The surface that this binder covers on Protein K, from Pseudomonadota, is mainly the side of a helical stretch, where methionine, alanine and leucine side chains lie among polar ones, together with neighbouring loops. The binder is a 93-residue minibinder that meets this surface chiefly with its second and fourth helices.

Target sequence: MKGLKISAFVLIGVALFGCDNSKGKTETESSTSSTPATQASDATAASRPDLSKTQDLIINEAKSQLPKKVDATSTVVDIHKEGDAIIYKYVMDVAKDEMDVDVSKQMTGDALKQLYCLKNNDSLDLFKAAFPAGAVHNYYIGDEIVFSIPLKPADCND

Starting binder sequence: NEEEEEEEEEEIIEVLLNNQDQSEIRIFLLEKFFKLLSRYKKIKNKEEAEELLRYLTRVQKIIEKYGDKEIVSFFAPFFKQLFSAIKKKKKKL

In silico complex, binder last:
């Protein structure tokens, strides 16, 4: 079923929760990382300050896949957090004067919002819970930011 | 040949209706939209714009033929925006 596979784009933002940590690496390291987080598991269940460990795990796993080309013109080159928001840096392989920036921003933003706000997806729900201040997608040509798409959970209430 | 193509289309419809929830269908189609948007960004001449308009028309027709009302409605604004953007870029080339 080739046409219904989860895309590389979703893997960056969503599917990293579900799968890759336990299977794509050496099993010995998985077993040697005993559960230091287990001693803090009560904090994960009860406290918002404990989101930092979950956020760092998500970001470190996502960063291990970078750089990642997500389409013919865009590559994710950095992922980090600022507060409780996850921040993506994309570099585009197009000339700025060959692109209608306002149109590209609007269409990219609309598509990213629809993906971010998809209902009935456990991985997206967990992702939004891990980053309650949202996700910011910053698009660059060279060293110049061209547009930014900030998304927050409240944007999905429409 | 045409019977084989029709059987493939029926199988695709069955997959969409029977095997996938709405979020998986929407993720798949959003991936297609990002690929179309990427081609739009790379248009260099009128011929490339015209090729993309023809391809966009085919993708839209597939969605309208096989998508339910919610899926068609979900993607209509994306197609409208992209058609308009390509035509505008074509005029400037």
């Amino acid at each position: 079923m080739k046409g219904l596979k989860i895309s590389a784009f979703v893997l960056i933002g969503v599917a990293l929760f579900g799968c890759d940590n336990s299977k794509g690496k050496t099993e010995t390291e998985s077993s040697t990382s005993s559960t230091p987080a287990t001693q803090a598991s009560d904090a994960t269940a009860a406290s918002r300050p404990d989101l930092s460990k979950t956020q760092d795990l998500i970001i470190n796993e996502a960063k291990s896949q970078l750089p990642k080309k997500v389409d013919a013109t865009s590559t994710v080159v950095d992922i980090h957090k600022e507060g409780d928001a996850i921040i993506y840096k994309y570099v585009m392989d197009v000339a700025k004067d060959e692109m209608d920036v306002d149109v590209s921003k609007q269409m990219t933003g609309d598509a990213l919002k629809q993906l971010y706000c998809l209902k009935n997806n456990d991985s997206l729900d967990l992702f939004k819970a891990a980053f309650p201040a949202g996700a910011v997608h910053n698009y660059y040509i060279g060293d110049e930011i061209v547009f930014s798409i900030p998304l927050k959970p409240a944007d999905c209430n429409d | 040949n045409e019977e084989e193509e029709e059987e493939e289309e029926e199988e695709i419809i069955e997959v969409l209706l029977n095997n996938q929830d709405q979020s998986e269908i929407r993720i798949f189609l959003l991936e297609k939209f990002f690929k179309l948007l990427s081609r739009y960004k790379k248009i260099k001449n009128k011929e490339e714009a015209e090729e993309l308009l023809r391809y966009l028309t085919r993708v839209q027709k597939i969605i309208e033929k096989y998508g339910d009302k919610e899926i068609v409605s979900f993607f209509a604004p994306f197609f409208k925006q992209l058609f308009s953007a390509i035509k505008k870029k074509k005029k400037k080339l």

Every structure and every effect on binding described here is predicted by computation, and none has been measured. Each candidate is made from the best design so far, called the parent, and is compared with it.

Problem: What happens when K41A shortens a lysine in the binder's second helix?

Solution: Predicted binding is far weaker. In the parent, Lys41 lies against the target's Thr73 and Met99, whereas the alanine candidate cannot be placed on the target with confidence. Lysine has a long hydrocarbon stem beneath its charge, and alanine probably lacks the reach to meet these loops. Lys41 stays.

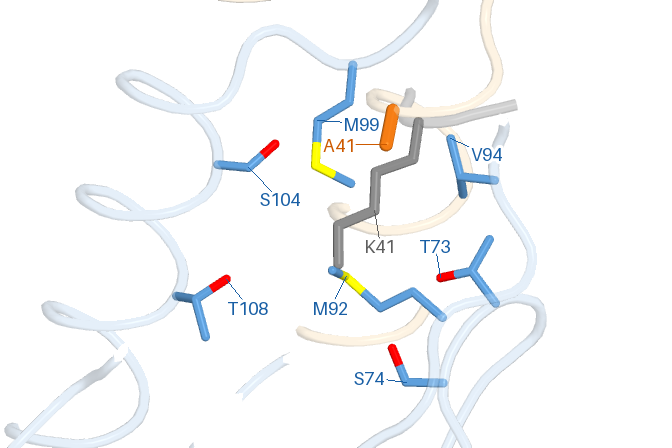
K41A near the target's Thr73 and Met99, with the old side chain in gray, the new one in orange and target residues in blue. Dashes in these pictures mark polar contacts in a single prediction; a bond that most other predictions lack is treated as absent in the text.

Problem: How does the binder respond to F34W, which enlarges an aromatic side chain in its second helix?

Solution: It is predicted to bind much worse, so the substitution is dropped. Phe34 nestles among the target's Phe9, Thr108, Ala111 and Leu112, but with tryptophan no reliable complex emerges. This mostly nonpolar site may have room for one ring and not for two fused ones.

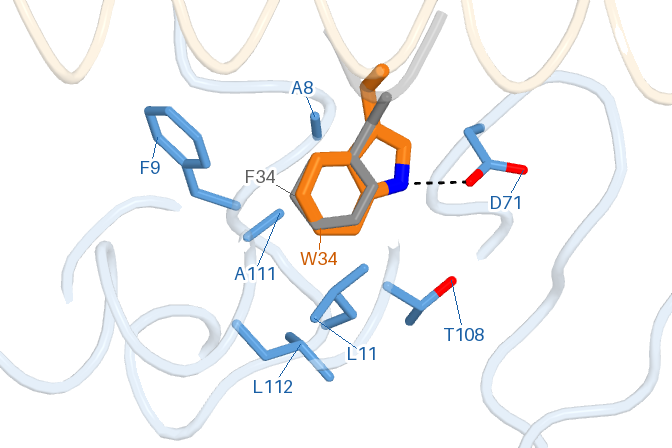
F34W beside the target's Phe9, Thr108, Ala111 and Leu112.

Problem: One turn along the same helix, what does L37Y do?

Solution: The modelled interaction gets far weaker. The binder's Leu37 rests on Met107 and Thr108 of the target, and the tyrosine candidate has no well-defined position. A long, rigid ring with a polar tip plausibly fits poorly where two helices meet. The parent is kept.

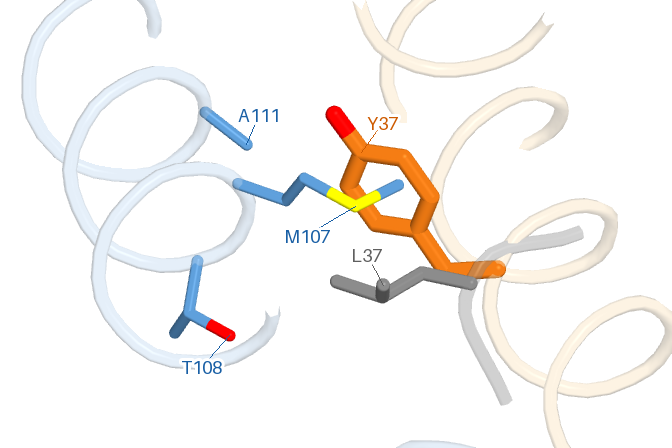
L37Y with the target's Met107, Thr108 and Ala111.

Problem: In the binder's fourth helix, what follows from L82V?

Solution: This candidate is much less likely to bind, by the model, and is set aside. Leu82 touches the target's Met107, while valine leaves the arrangement of the complex uncertain. Valine is also hydrophobic, but it is shorter and less suited to helices, and either difference could be responsible.

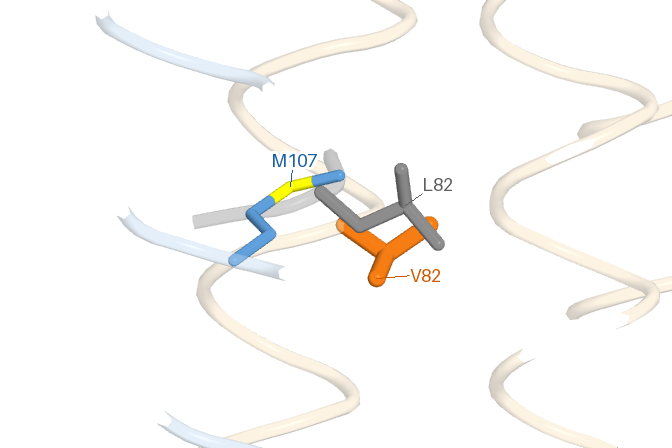
L82V next to the target's Met107.

Problem: What if F34M puts a flexible chain in place of the ring at binder position 34?

Solution: Predicted binding is about the same. Met34 keeps the contacts with the target's Phe9, Thr108 and Ala111, though not Leu112. Elsewhere, the binder's Phe33 leaves target Met107 and Ala111, and its Lys88 loses a salt bridge to target Asp100. Methionine can presumably adapt to a space that tryptophan fits poorly. With nothing gained, the parent keeps Phe34.

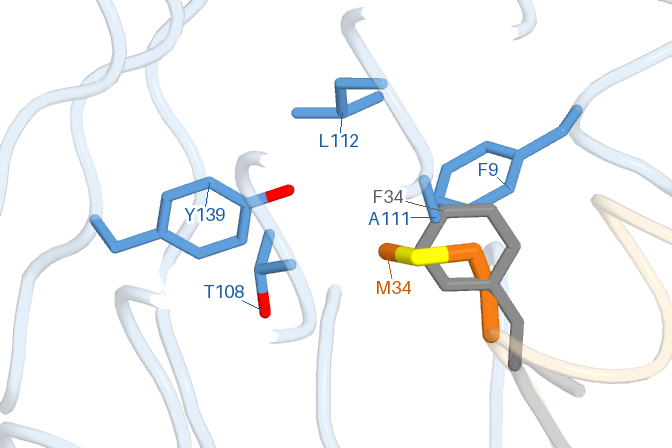
F34M among the target's Phe9, Thr108, Ala111 and Leu112.

Problem: How does Y40K, late in the binder's second helix, affect the design?

Solution: It makes predicted binding far weaker. Tyr40 covers the target's Val103 and Met107, and the lysine candidate finds no dependable placement. These two hydrophobic side chains probably pair better with a broad ring than with a thin, charged chain. Tyr40 remains.

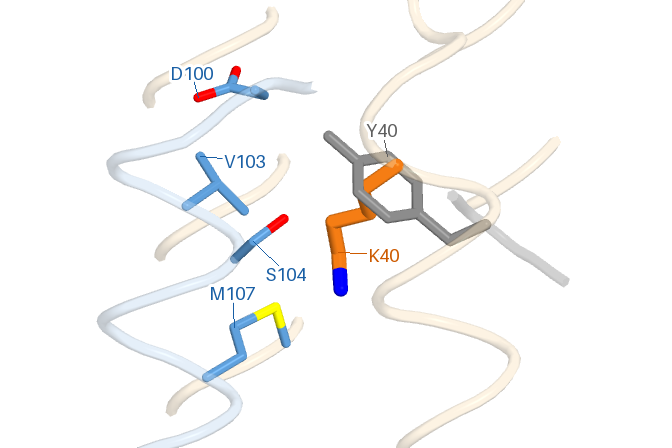
Y40K facing the target's Val103 and Met107.

Problem: What comes of D21A, which removes a charge from a binder loop?

Solution: The candidate is predicted to bind far worse and is discarded. Asp21 has no lasting contact with the target, yet with alanine the complex can no longer be modelled confidently. Contacts do not explain this. One possibility is that aspartate, which often caps the start of a helix, helps organize the binder itself.

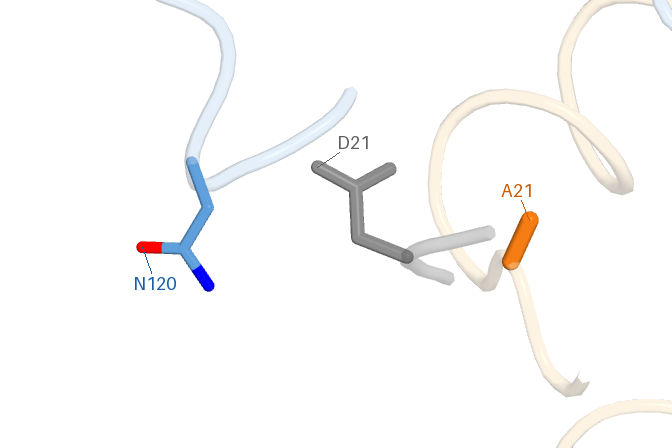
D21A laid onto the parent's pose, with the target's Asn120.

Problem: E31I exchanges an acidic side chain in the binder's second helix for a hydrophobic one. What is the effect?

Solution: Predicted binding is stronger, and this candidate becomes the parent. Glu31 only grazes the target's Lys5 and Ser7, and Ile31 holds no consistent contact, so direct contacts do not account for the gain. Removing a charge beside the binder's hydrophobic face might help, though that is conjecture.

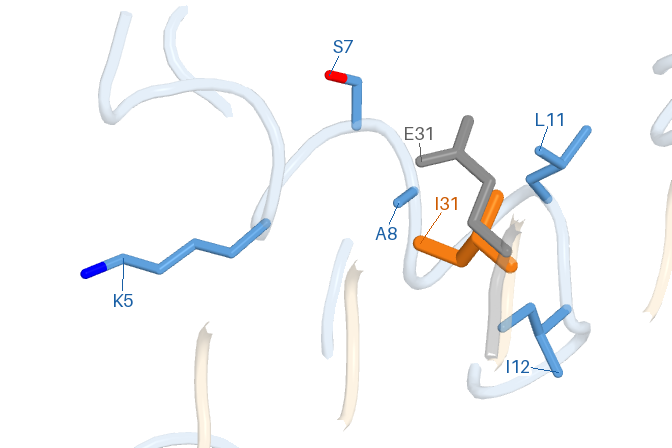
E31I with the target's Lys5, Ser7, Ala8, Leu11 and Ile12.

Problem: With Ile31 in place, what does the neighbouring substitution L30G do?

Solution: By the model, binding becomes much less likely. The binder's Leu30 sits against Ala111, Gln114 and Leu115 of the target, and the glycine candidate yields no trustworthy complex. Glycine removes the side chain and tends to loosen helices, so both packing and shape probably suffer. Leu30 is retained.

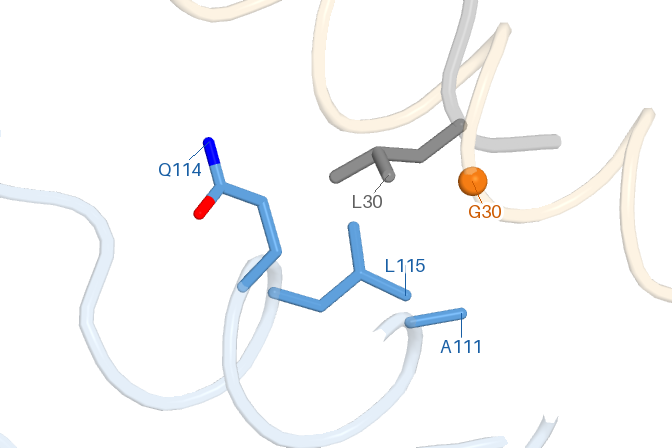
L30G opposite the target's Ala111, Gln114 and Leu115.

Problem: What happens when E24D shortens an acidic side chain early in the binder's second helix?

Solution: The modelled interaction gets much weaker, and the parent stands. Glu24 has no regular partner on the target, and the aspartate candidate cannot be positioned reliably, so the contacts offer no explanation. Aspartate's lower tendency to form a helix may play a part.

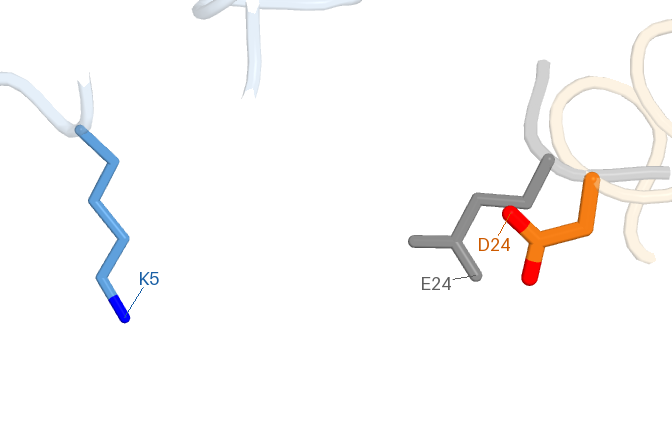
E24D shown with the target's Lys5.

Problem: How does the binder fare with L37I, which swaps a leucine for its isomer?

Solution: It is predicted to bind far worse. Ile37 touches the target's Met107 just as Leu37 does in this parent, but the binder's Phe33 loses target Ala111 and its Phe34 loses target Thr108. Branching closer to the backbone may shift the neighbouring packing in a way this parent cannot absorb. The candidate is not kept.

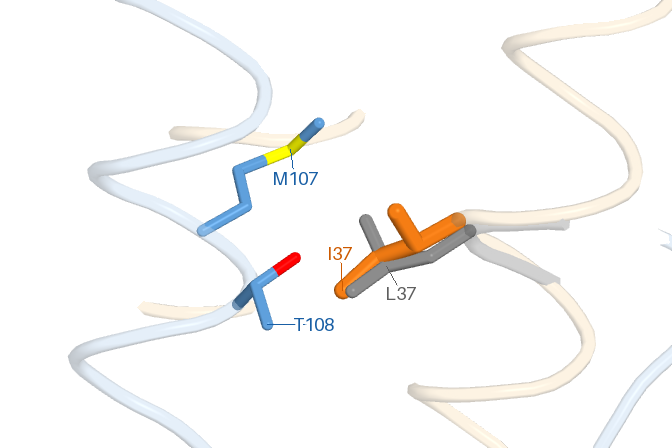
L37I beside the target's Met107 and Thr108.

Problem: What results when E24K, R26K, I27E and L37I are made together in the binder's second helix?

Solution: The modelled interaction gets stronger, and all four substitutions pass into the new parent. Lys24, like the glutamate before it, has no stable target contact. Lys26 takes over arginine's contact with target Leu118, and Ile37 stays on target Met107. Glu27 gives up isoleucine's contact with target Leu115, keeps Leu118 and adds a hydrogen bond to Asn121. The binder's Ser23 also gains a hydrogen bond to the backbone of target Lys119.

Meanwhile, the binder's Leu30 and Phe33 lose target Ala111, and its Phe34 loses target Thr108. The new polar links to the target loop may outweigh that lost packing, but no single substitution can be credited. L37I, so unfavorable alone, is at least tolerated in this company.

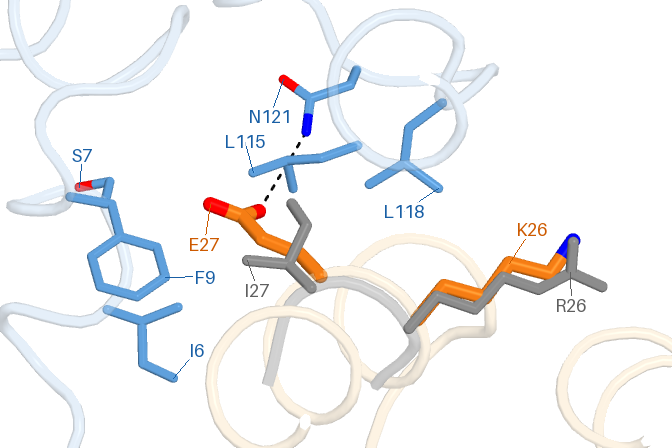
I27E and R26K with the target's Leu115, Leu118 and Asn121.

Problem: F78Y adds a hydroxyl to a ring in the binder's fourth helix. What does that change?

Solution: Predicted binding is much weaker, so Phe78 stays. Phenylalanine lies against the target's Asp110, Ala111 and Gln114. Tyrosine keeps the first two and forms a hydrogen bond to the backbone of Asp110, but leaves Gln114. The binder's Leu30 and Phe34 even regain target Ala111 and Thr108, respectively. Burying the hydroxyl or moving the ring may cost more than these contacts repay.

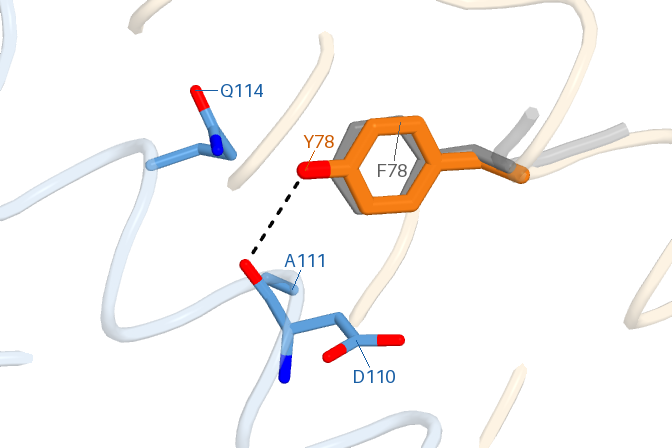
F78Y against the target's Asp110, Ala111 and Gln114.

Problem: What does F34W do in the second helix of the present parent?

Solution: Once again the candidate is predicted to bind far worse and is dropped. Phe34 contacts the target's Phe9, Ala111 and Leu112, whereas Trp34 meets Val70 and Tyr90 instead. The binder's Ile31 picks up target Leu115, and its Lys41 loses target Thr73. This change of partners supports the inference that tryptophan is too bulky for the original site.

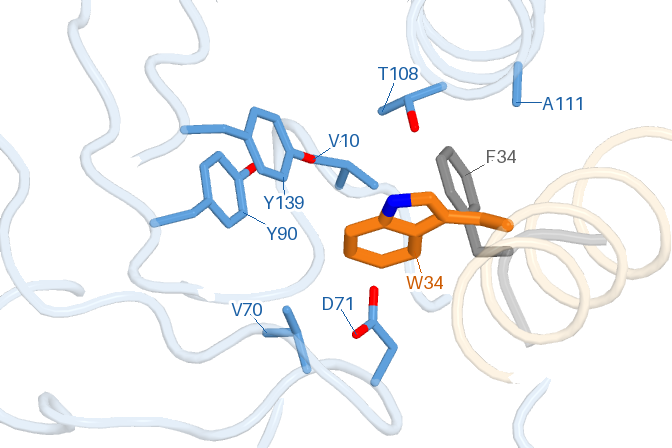
F34W with the target's Val70, Tyr90, Thr108 and Ala111.

Problem: At the far end of the binder's second helix, what is the result of K42L?

Solution: This candidate is more likely to bind, by the model, and becomes the parent. Leu42 rests on the target's Thr73, as Lys42 does before the change. Elsewhere, binder Ser23 gains a hydrogen bond to target Asn121, binder Leu30 returns to target Ala111, and binder Lys44 forms a salt bridge with target Glu98. Leucine may suit threonine's methyl group and seat the whole helix better, which would explain new contacts at both ends.

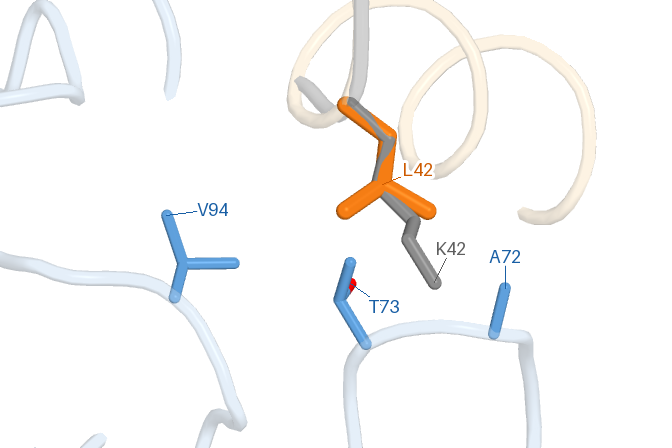
K42L near the target's Ala72, Thr73 and Val94.

Problem: What if E27T places a small, uncharged polar residue in the binder's second helix?

Solution: The modelled interaction is essentially unchanged. In this parent Glu27 touches the target's Leu115 and Leu118 and hydrogen bonds to Asn121. Thr27 keeps only Leu115, and binder Ser23 loses its bond to the backbone of target Lys119. Those particular links therefore seem dispensable here. The parent keeps Glu27.

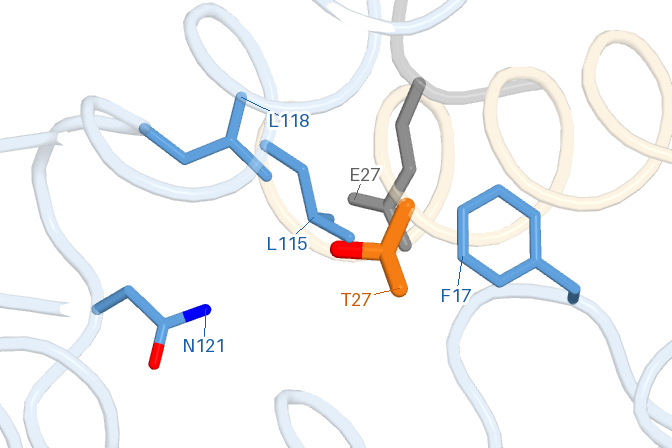
E27T alongside the target's Leu115, Leu118 and Asn121.

The best design overall carries E24K, R26K, I27E, E31I, L37I and K42L. It is predicted to bind far better than the starting design, and its interface is modelled with confidence.

Final binder sequence: NEEEEEEEEEEIIEVLLNNQDQSKIKEFLLIKFFKLISRYKLIKNKEEAEELLRYLTRVQKIIEKYGDKEIVSFFAPFFKQLFSAIKKKKKKL

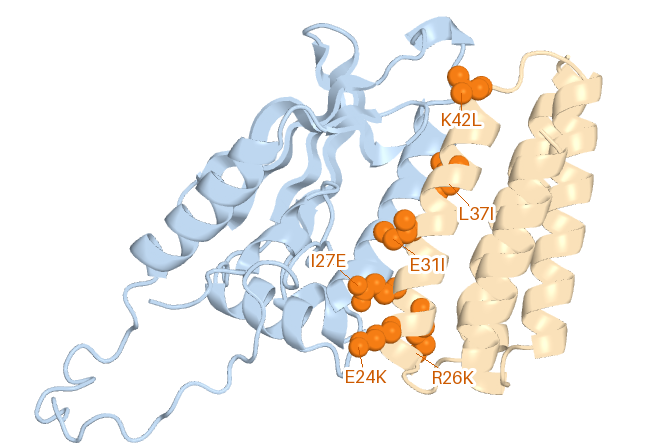
The whole final complex, with the target in pale blue, the binder in pale orange and side chains that differ from the start as orange spheres.

The predictions favor a binder that lays closely fitted hydrophobic side chains along the target from Val103 to Leu115. On the binder, that means leucine at 30, phenylalanine or flexible methionine at 34, an aromatic ring at 40, phenylalanine at 78 and leucine at 82. Position 37 calls for an aliphatic side chain on the target's Met107, with isoleucine accepted only alongside other substitutions. Beside the target's Thr73, the favored pair is a long lysine at 41 and a leucine at 42.

Polar contacts border this core in the best model. The binder's Ser38 bonds to the target from Asp71 to Thr73, Ser23 to Lys119 and Asn121, and Gln81 to Asp110, while its Lys44 and Lys88 pair with target Glu98 and Asp100, although none of these binder residues is tested by substitution. Binder position 27 accepts glutamate or threonine, and position 31 does better with isoleucine than glutamate. The predictions disfavor bulkier rings at 34 and 37, a hydroxyl at 78, lysine at 40 and shorter side chains at 30, 41 and 82. They also disfavor D21A and E24D, so a binder residue with no lasting target contact is not necessarily free to change.